Mutations in a nanobody designed against fluoroacetyl-CoA thioesterase

The surface that the starting nanobody covers on bacterial fluoroacetyl-CoA thioesterase runs from a strand through a loop into a short helix, and takes in a neighbouring loop and strand. It combines small nonpolar residues with exposed acidic side chains. All structures and binding effects described here come from computation rather than measurement.

Target sequence: MLEKGLTCQSRTVVAADNTAAEMGSGDLPVFATPAMVALMENAAMRAVAAALPAGSTTVGAEMNVTHIKPSGAGAEITATAVLAEVEGRKLTFNVGARDAEGMIGEGVHIRYIVDREKFMSKVK

Starting nanobody: EVQLVESGGGLVQPGGSLRLSCAASDYPITDFSLGWYRQAPGKGREFVAAISIRGSTLYADSVKGRFTISRDNSKNTVYLQMNSLRAEDTAVYYCAARHKANPGTDYWGQGTQVTVSS

Co-folded model of the target and the binder:
């Protein structure tokens, strides 16, 4: 059942592949903001996946977050997504991310339910 | 799933050296970033070193200048050269791999024991 309160967590470790320096989003070896965003999206996608009709998925449309604390090499990062609103195909999530010392980012993420084949048929 | 097997651990005196190897099977490591972690008794897992697909490296401060991570894609293996070993380096060392397309999933080896003792 697709309903408010569906939630999931996704986890990663700050390593060589997800620093700002490696991803090109900055020049310091700290957890990249785009990596945090990707982890939050992954949590949101997974939070609703089992509640979707066969043949459907979700695609991301908006991400409005802050990244307020740097995390260094070896930090364990947990992103949480909670489904806050359902408006037809539009899904609104509250997202957050934490390391061992506390919150590192939070915000709002919007995804849309789509039919897989129909969506891909429109991609050129 | 990529399978990882660590080797090269053992007993060594302080100031000594060891080279750990982690052999991967079932998938080539070319699309994986790789790392070494360690866990001492009664402690949580601790990051040691990582190497990206492109070869960029990252080290914990406690091992910088003493440990070197490297990868050999042709042998499907990642290495950790450990020099100037100290008692506090004693731990089980784990190899980990993360596929570029799946940032939420790490694959882990079973670990190899390193003991630094006089």
């Amino acid at each position: 059942m697709l309903e408010k309160g569906l939630t999931c967590q996704s986890r990663t470790v700050v390593a060589a592949d997800n620093t700002a320096a490696e991803m090109g989003s900055g020049d310091l070896p700290v957890f990249a903001t785009p990596a945090m965003v990707a982890l939050m999206e992954n949590a949101a996608m997974r939070a609703v996946a089992a509640a979707l009709p066969a043949g459907s998925t979700t695609v991301g449309a908006e991400m409005n977050v802050t990244h307020i604390k740097p995390s260094g090499a070896g930090a364990e990062i947990t992103a949480t997504a909670v489904l806050a609103e359902v408006e037809g195909r539009k899904l609104t999530f509250n997202v957050g991310a934490r390391d061992a010392e506390g919150m590192i980012g939070e915000g709002v993420h919007i995804r849309y339910i789509v039919d897989r084949e129909k969506f891909m048929s429109k991609v050129k | 799933e990529v399978q990882l097997v660590e080797s090269g651990g053992g007993l060594v005196q302080p100031g000594g050296s060891l080279r750990l190897s982690c052999a991967a099977s079932d998938y080539p490591i070319t699309d994986f970033s790789l790392g070494w972690y360690r866990q001492a008794p009664g402690k949580g897992r601790e990051f040691v070193a990582a190497i990206s697909i492109r070869g960029s490296t990252l080290y914990a401060d406690s091992v910088k200048g003493r440990f070197t991570i490297s990868r050999d894609n042709s042998k499907n293996t990642v290495y950790l050269q450990m020099n100037s070993l100290r008692a506090e380096d004693t731990a089980v060392y784990y190899c980990a791999a993360r596929h570029k397309a799946n940032p939420g999933t790490d694959y882990w080896g079973q670990g190899t024991q390193v003991t630094v003792s006089s």

Residues are numbered sequentially along each chain, without an antibody numbering scheme. Initially, the binder's framework residues Y37 and F47 rest on target V13 and on A73 and G74, respectively. CDR2 covers target A15, A16 and E22, while S33 in CDR1 and R98 in CDR3 meet target D17. Each candidate is built on the best design so far and compared with it.

The first candidate carries R54K in CDR2, and predicted affinity is essentially unchanged. The binder's arginine forms a salt bridge with target E22 and a hydrogen bond to its backbone, whereas lysine only grazes that residue. These bonds therefore seem dispensable, at least when a positive charge remains nearby. R54 is retained.

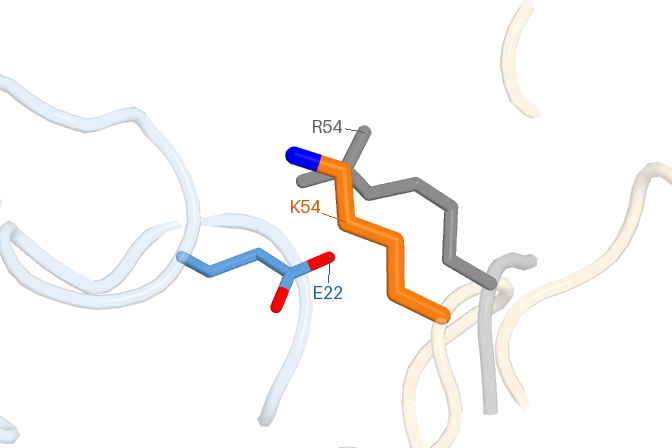
R54K beside target E22, with the old side chain in gray, the new one in orange and the target in blue. Here and below, any dashes link polar atoms that lie close in one sampled model; only those that persist from model to model count as bonds in the text.

With P103Q in CDR3, predicted affinity increases. Proline makes only glancing contact with target R11 and T12, while the longer, more flexible glutamine lies against A38 and N42 on a target helix. Reaching this additional surface may explain the gain. This candidate becomes the best design so far.

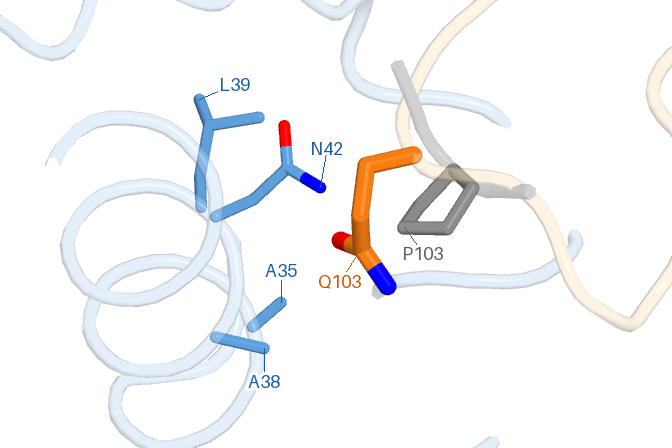
P103Q with target A35, A38, L39 and N42.

T105K, also in CDR3, makes the nanobody much less likely to bind, by the model. The threonine has no stable contact with the target, yet the lysine variant cannot be placed reliably on it. The contacts do not explain this, and the mutation is dropped.

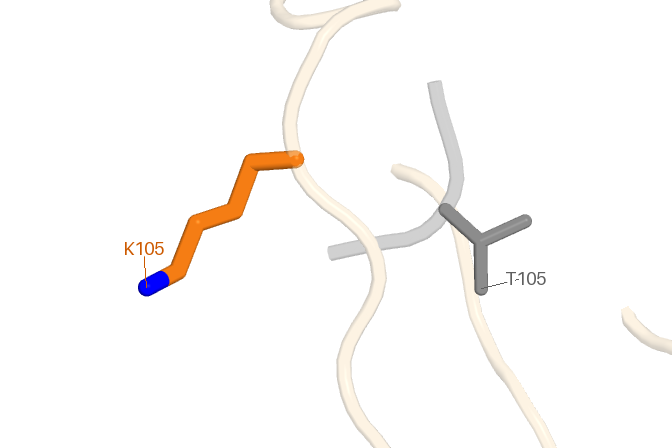
T105K laid onto the earlier design's pose, with no target residue near enough to draw.

The next candidate combines S52Y, R98N and G104Y, and predicted affinity falls sharply. No dependable binding pose emerges. In the parent, binder S52 sits against target A16 and hydrogen bonds to E22, R98 bonds to T12, V13 and D17, and G104 skims R11 and T12. Tyrosine may crowd the serine's site, and asparagine lacks arginine's reach and charge, but this candidate cannot separate the effects. None is kept.

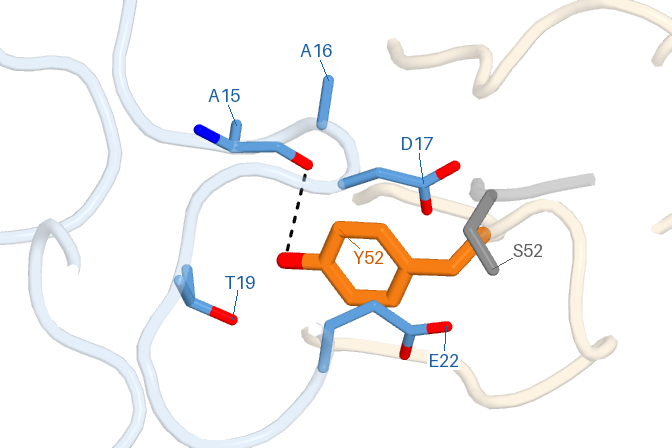
S52Y with target A15, A16, D17, T19 and E22.

Together, A50R, S56G and R98L also bring a large decrease in predicted affinity. The model finds no convincing arrangement of the complex. A long, charged side chain replaces the binder alanine that lies on target A15 and A16, glycine removes the hydroxyl directed at E22, and leucine cannot form a salt bridge with D17. Any of these could contribute, and all are discarded.

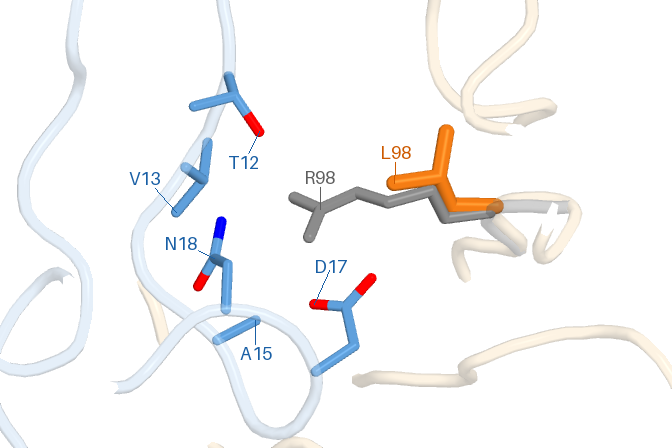
R98L laid onto the earlier design's pose, with target T12, V13, A15, D17 and N18.

G104F in CDR3 makes binding more likely, by the model. Where glycine only brushes target R11 and T12, phenylalanine settles against A38, L39 and N42 on the helix, and binder Q103 gives up its contact with N42. An aromatic ring plausibly covers this partly nonpolar patch better than glutamine does. The mutation joins P103Q in the best design so far.

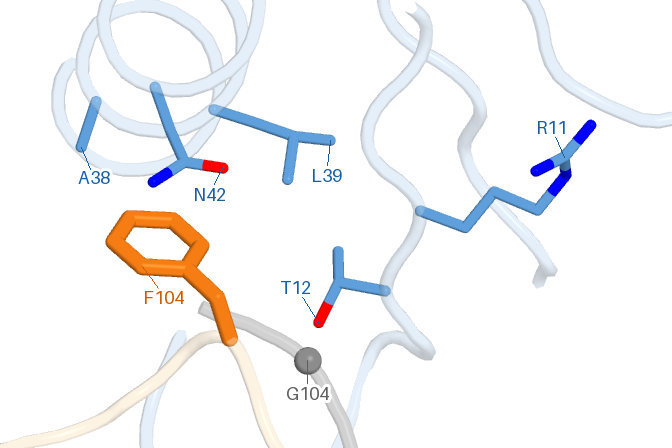
G104F with target R11, T12, A38, L39 and N42.

Predicted affinity decreases steeply with R98K in CDR3. Lysine keeps the hydrogen bond to target T12 but loses the one to the V13 backbone, along with the salt bridge and packing against D17. Elsewhere, binder S33 gains a hydrogen bond to D17 and S52 stops packing against E22. Positive charge alone appears insufficient, probably because arginine's broad guanidinium group can serve several partners at once and lysine's single amine cannot span them. R98 stays.

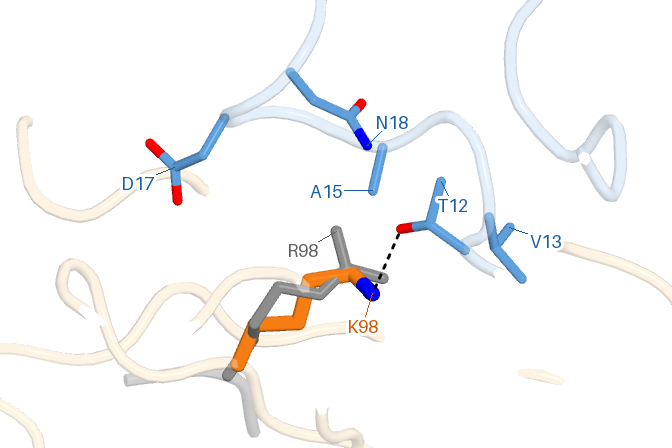
R98K with target T12, V13, A15, D17 and N18.

A candidate with R54Y, S56K and L58V in CDR2 is far less likely to bind, by the model. Y54 and K56 barely reach target E22, losing the bonds their predecessors make, and binder S52 also lets go of it. V58 touches target A16 and A73, where leucine touches A15 and A73. Since losing the R54 bonds alone is tolerated in R54K, the wider release of E22 is a plausible cause, although no single mutation can be blamed. The set is rejected.

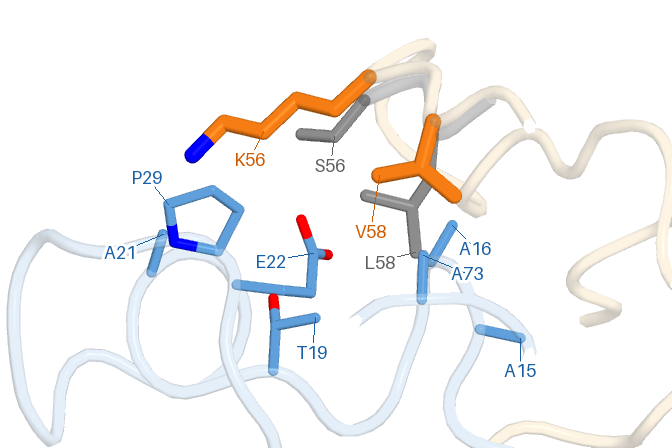
L58V and S56K with target A15, A16, A21, E22 and A73.

When K100R, Q103P and D106Q are made together in CDR3, predicted affinity increases. Binder positions 100 and 106 have no lasting target contact before or after. Position 103, now proline again, trades a faint contact with target T12 for one with D17, and R98 loses its packing on D17 but keeps the salt bridge. These contacts do not account for the gain, though they suggest that Q103 is unnecessary once F104 covers the helix. All three mutations pass into the best design so far.

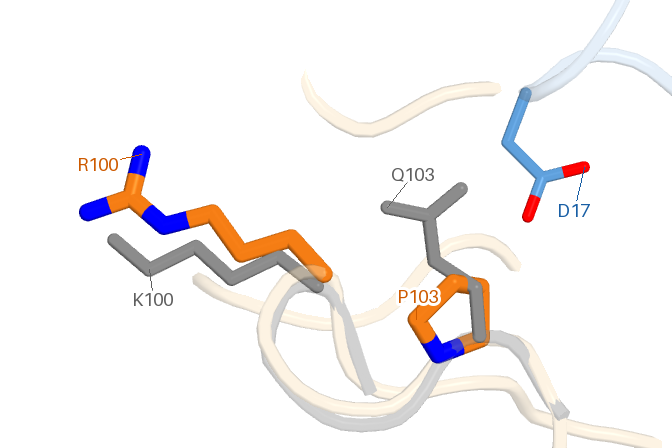
Q103P and K100R with target D17.

T105K is tried on this new background and leaves predicted affinity about level. Neither threonine nor lysine engages the target steadily. The contrast with its earlier result suggests that its effect depends on the rest of CDR3, which now differs at several positions. T105 is retained.

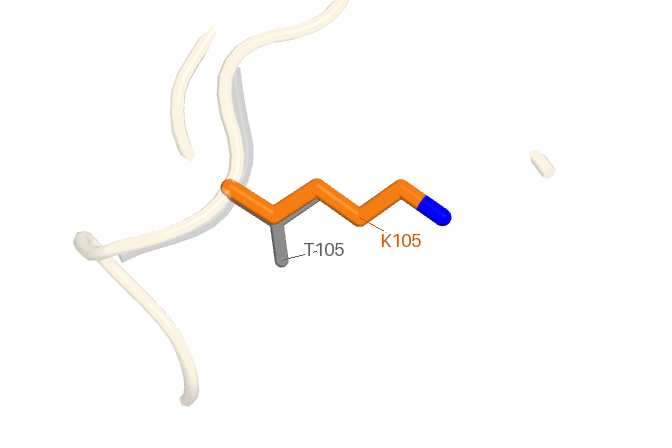
T105K, with no target residue within drawing range.

A101S has no appreciable effect on predicted affinity. This CDR3 position makes no persistent contact in either form, so the added hydroxyl apparently finds no partner on the target. The alanine remains.

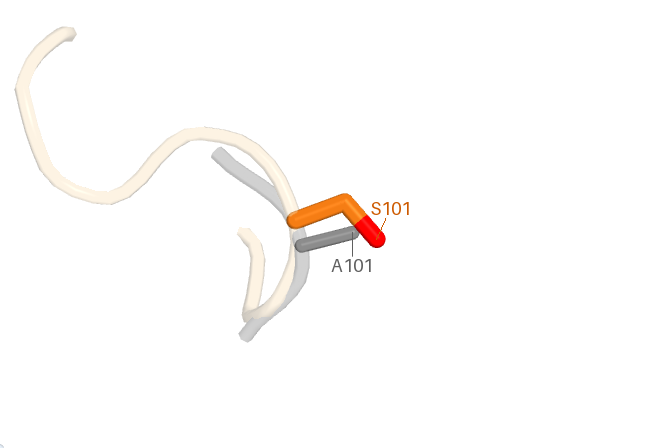
A101S, shown without target residues because none lies close by.

With A50L in CDR2, the nanobody becomes much less likely to bind, by the model. The alanine's methyl group lies directly against target A15 and A16, and the leucine variant has no reliable pose. Both residues are nonpolar, so size is the likely problem, as it may also be for the earlier arginine. A50 is kept.

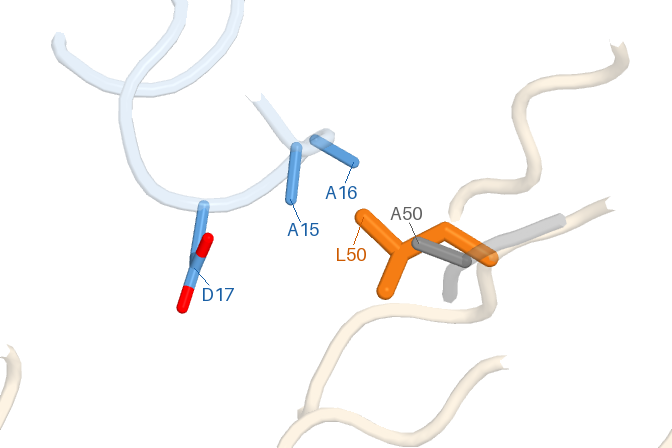
A50L with target A15, A16 and D17.

Predicted affinity holds steady with I53V. Although it lies between CDR2 residues that contact the target, neither isoleucine nor valine does so consistently, and removing a methylene group seems immaterial. The mutation is not adopted.

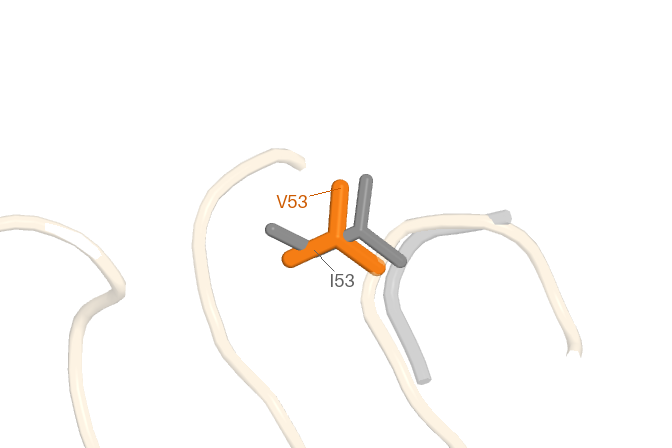
I53V, with no target residue near enough to appear.

L58I likewise leaves the nanobody about as likely to bind, by the model. Isoleucine rests on the same target alanines as leucine, A15, A16 and A73. This patch appears to accept either branching pattern in an aliphatic side chain of this size. L58 stays.

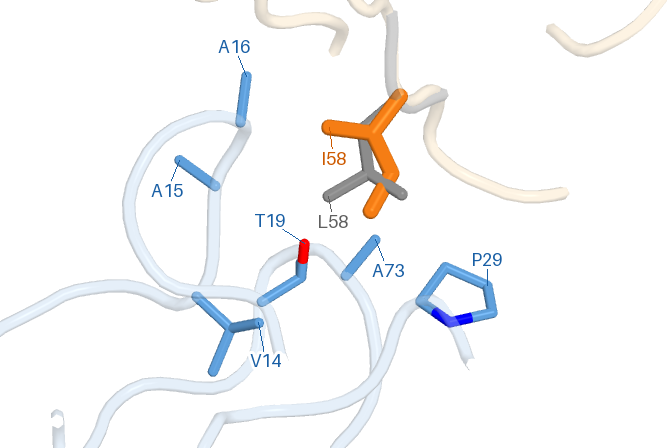
L58I with target A15, A16, P29 and A73.

L58F produces a large drop in predicted affinity. Leucine's fit against those alanines gives way to a complex that the model cannot confidently assemble. The larger, rigid ring probably lacks room here, in contrast to binder position 104. It is not carried forward.

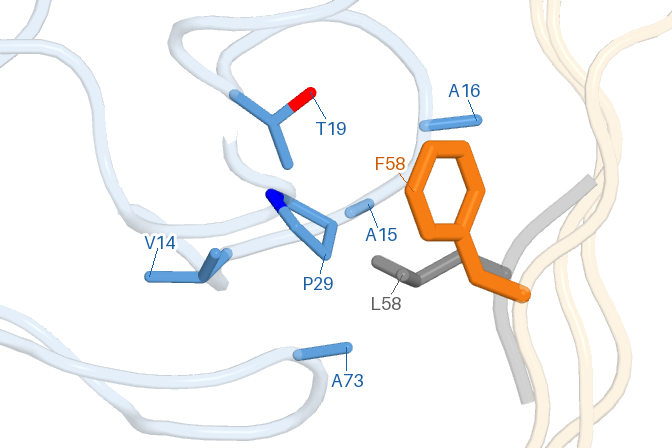
L58F with target A15, A16, P29 and A73.

Combining S56G, L58F and Y59W in CDR2 also decreases predicted affinity greatly. Again the pose is uncertain. Glycine cannot supply the serine's side-chain bond to target E22, and tryptophan enlarges a residue that only grazes A73. Because L58F alone gives a similar result, little can be learned about the other mutations, and none is kept.

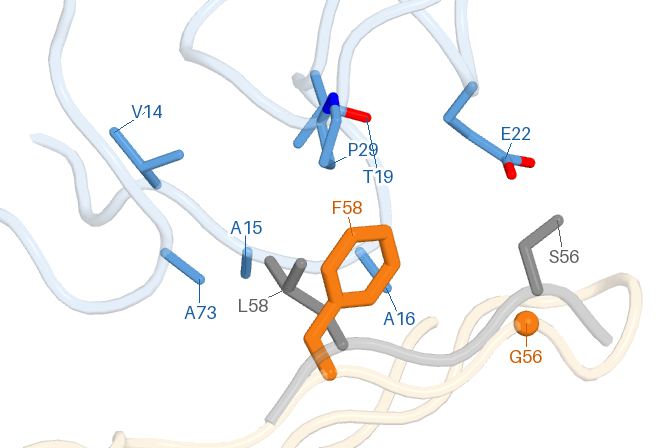
L58F and S56G with target A15, A16, E22 and A73.

On its own, S52Y makes binding far less likely, by the model. The binder's serine nestles against target A16 and E22 and hydrogen bonds to the latter, while the tyrosine variant yields no trustworthy pose. Tyrosine also has a hydroxyl, but carries it on a ring that is probably too bulky for this site. This mutation could by itself explain the earlier result with R98N and G104Y. S52 is retained.

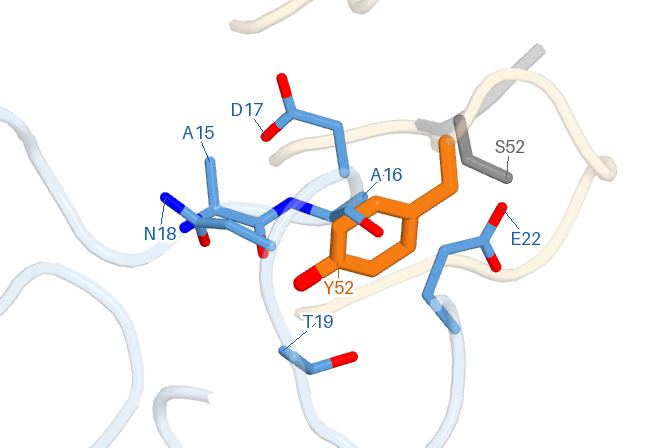
S52Y laid onto the earlier design's pose, with target A15, A16, D17 and E22.

S52N, R54P and L58D together cause a steep decrease in predicted affinity. The model settles on no clear binding mode. Asparagine and proline replace binder residues that bond to target E22, proline also constrains the CDR2 backbone, and aspartate brings a charge to the nonpolar patch of A15, A16 and A73. Their separate effects are unresolved, and the set is discarded.

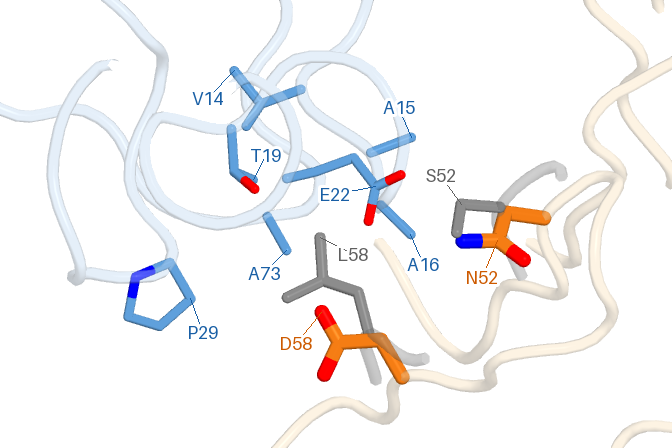
L58D and S52N with target A15, A16, E22 and A73.

The best design overall differs from the start by K100R, G104F and D106Q, with position 103 returned to proline. Its predicted affinity is much higher than that of the starting nanobody, and its interface is modelled with confidence.

Final nanobody: EVQLVESGGGLVQPGGSLRLSCAASDYPITDFSLGWYRQAPGKGREFVAAISIRGSTLYADSVKGRFTISRDNSKNTVYLQMNSLRAEDTAVYYCAARHRANPFTQYWGQGTQVTVSS

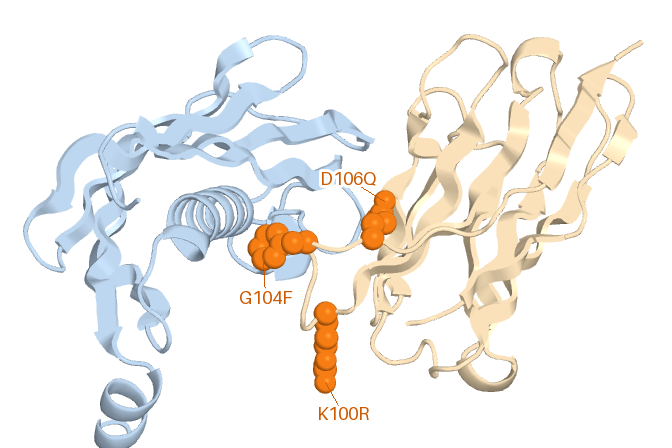
The final complex, with the target in pale blue, the binder in pale orange and side chains that differ from the start as orange spheres.

For this target, the predictions favor arginine at binder position 98, linking target T12, V13 and D17, and phenylalanine at 104, covering A38, L39 and N42. Over the target's A15 and A16, they favor a small residue at binder position 50 and leucine or isoleucine at 58, which also reaches A73. Target E22 is held by serines at binder positions 52 and 56, although 56 is never varied alone, and by arginine at 54, where lysine does about as well. Binder S33, Y37 and F47 complete the interface but are untested. The changes to avoid, by the model, are added bulk at 50, 52 or 58, replacement of R98 even with lysine, and combinations that strip away the bonds to target E22.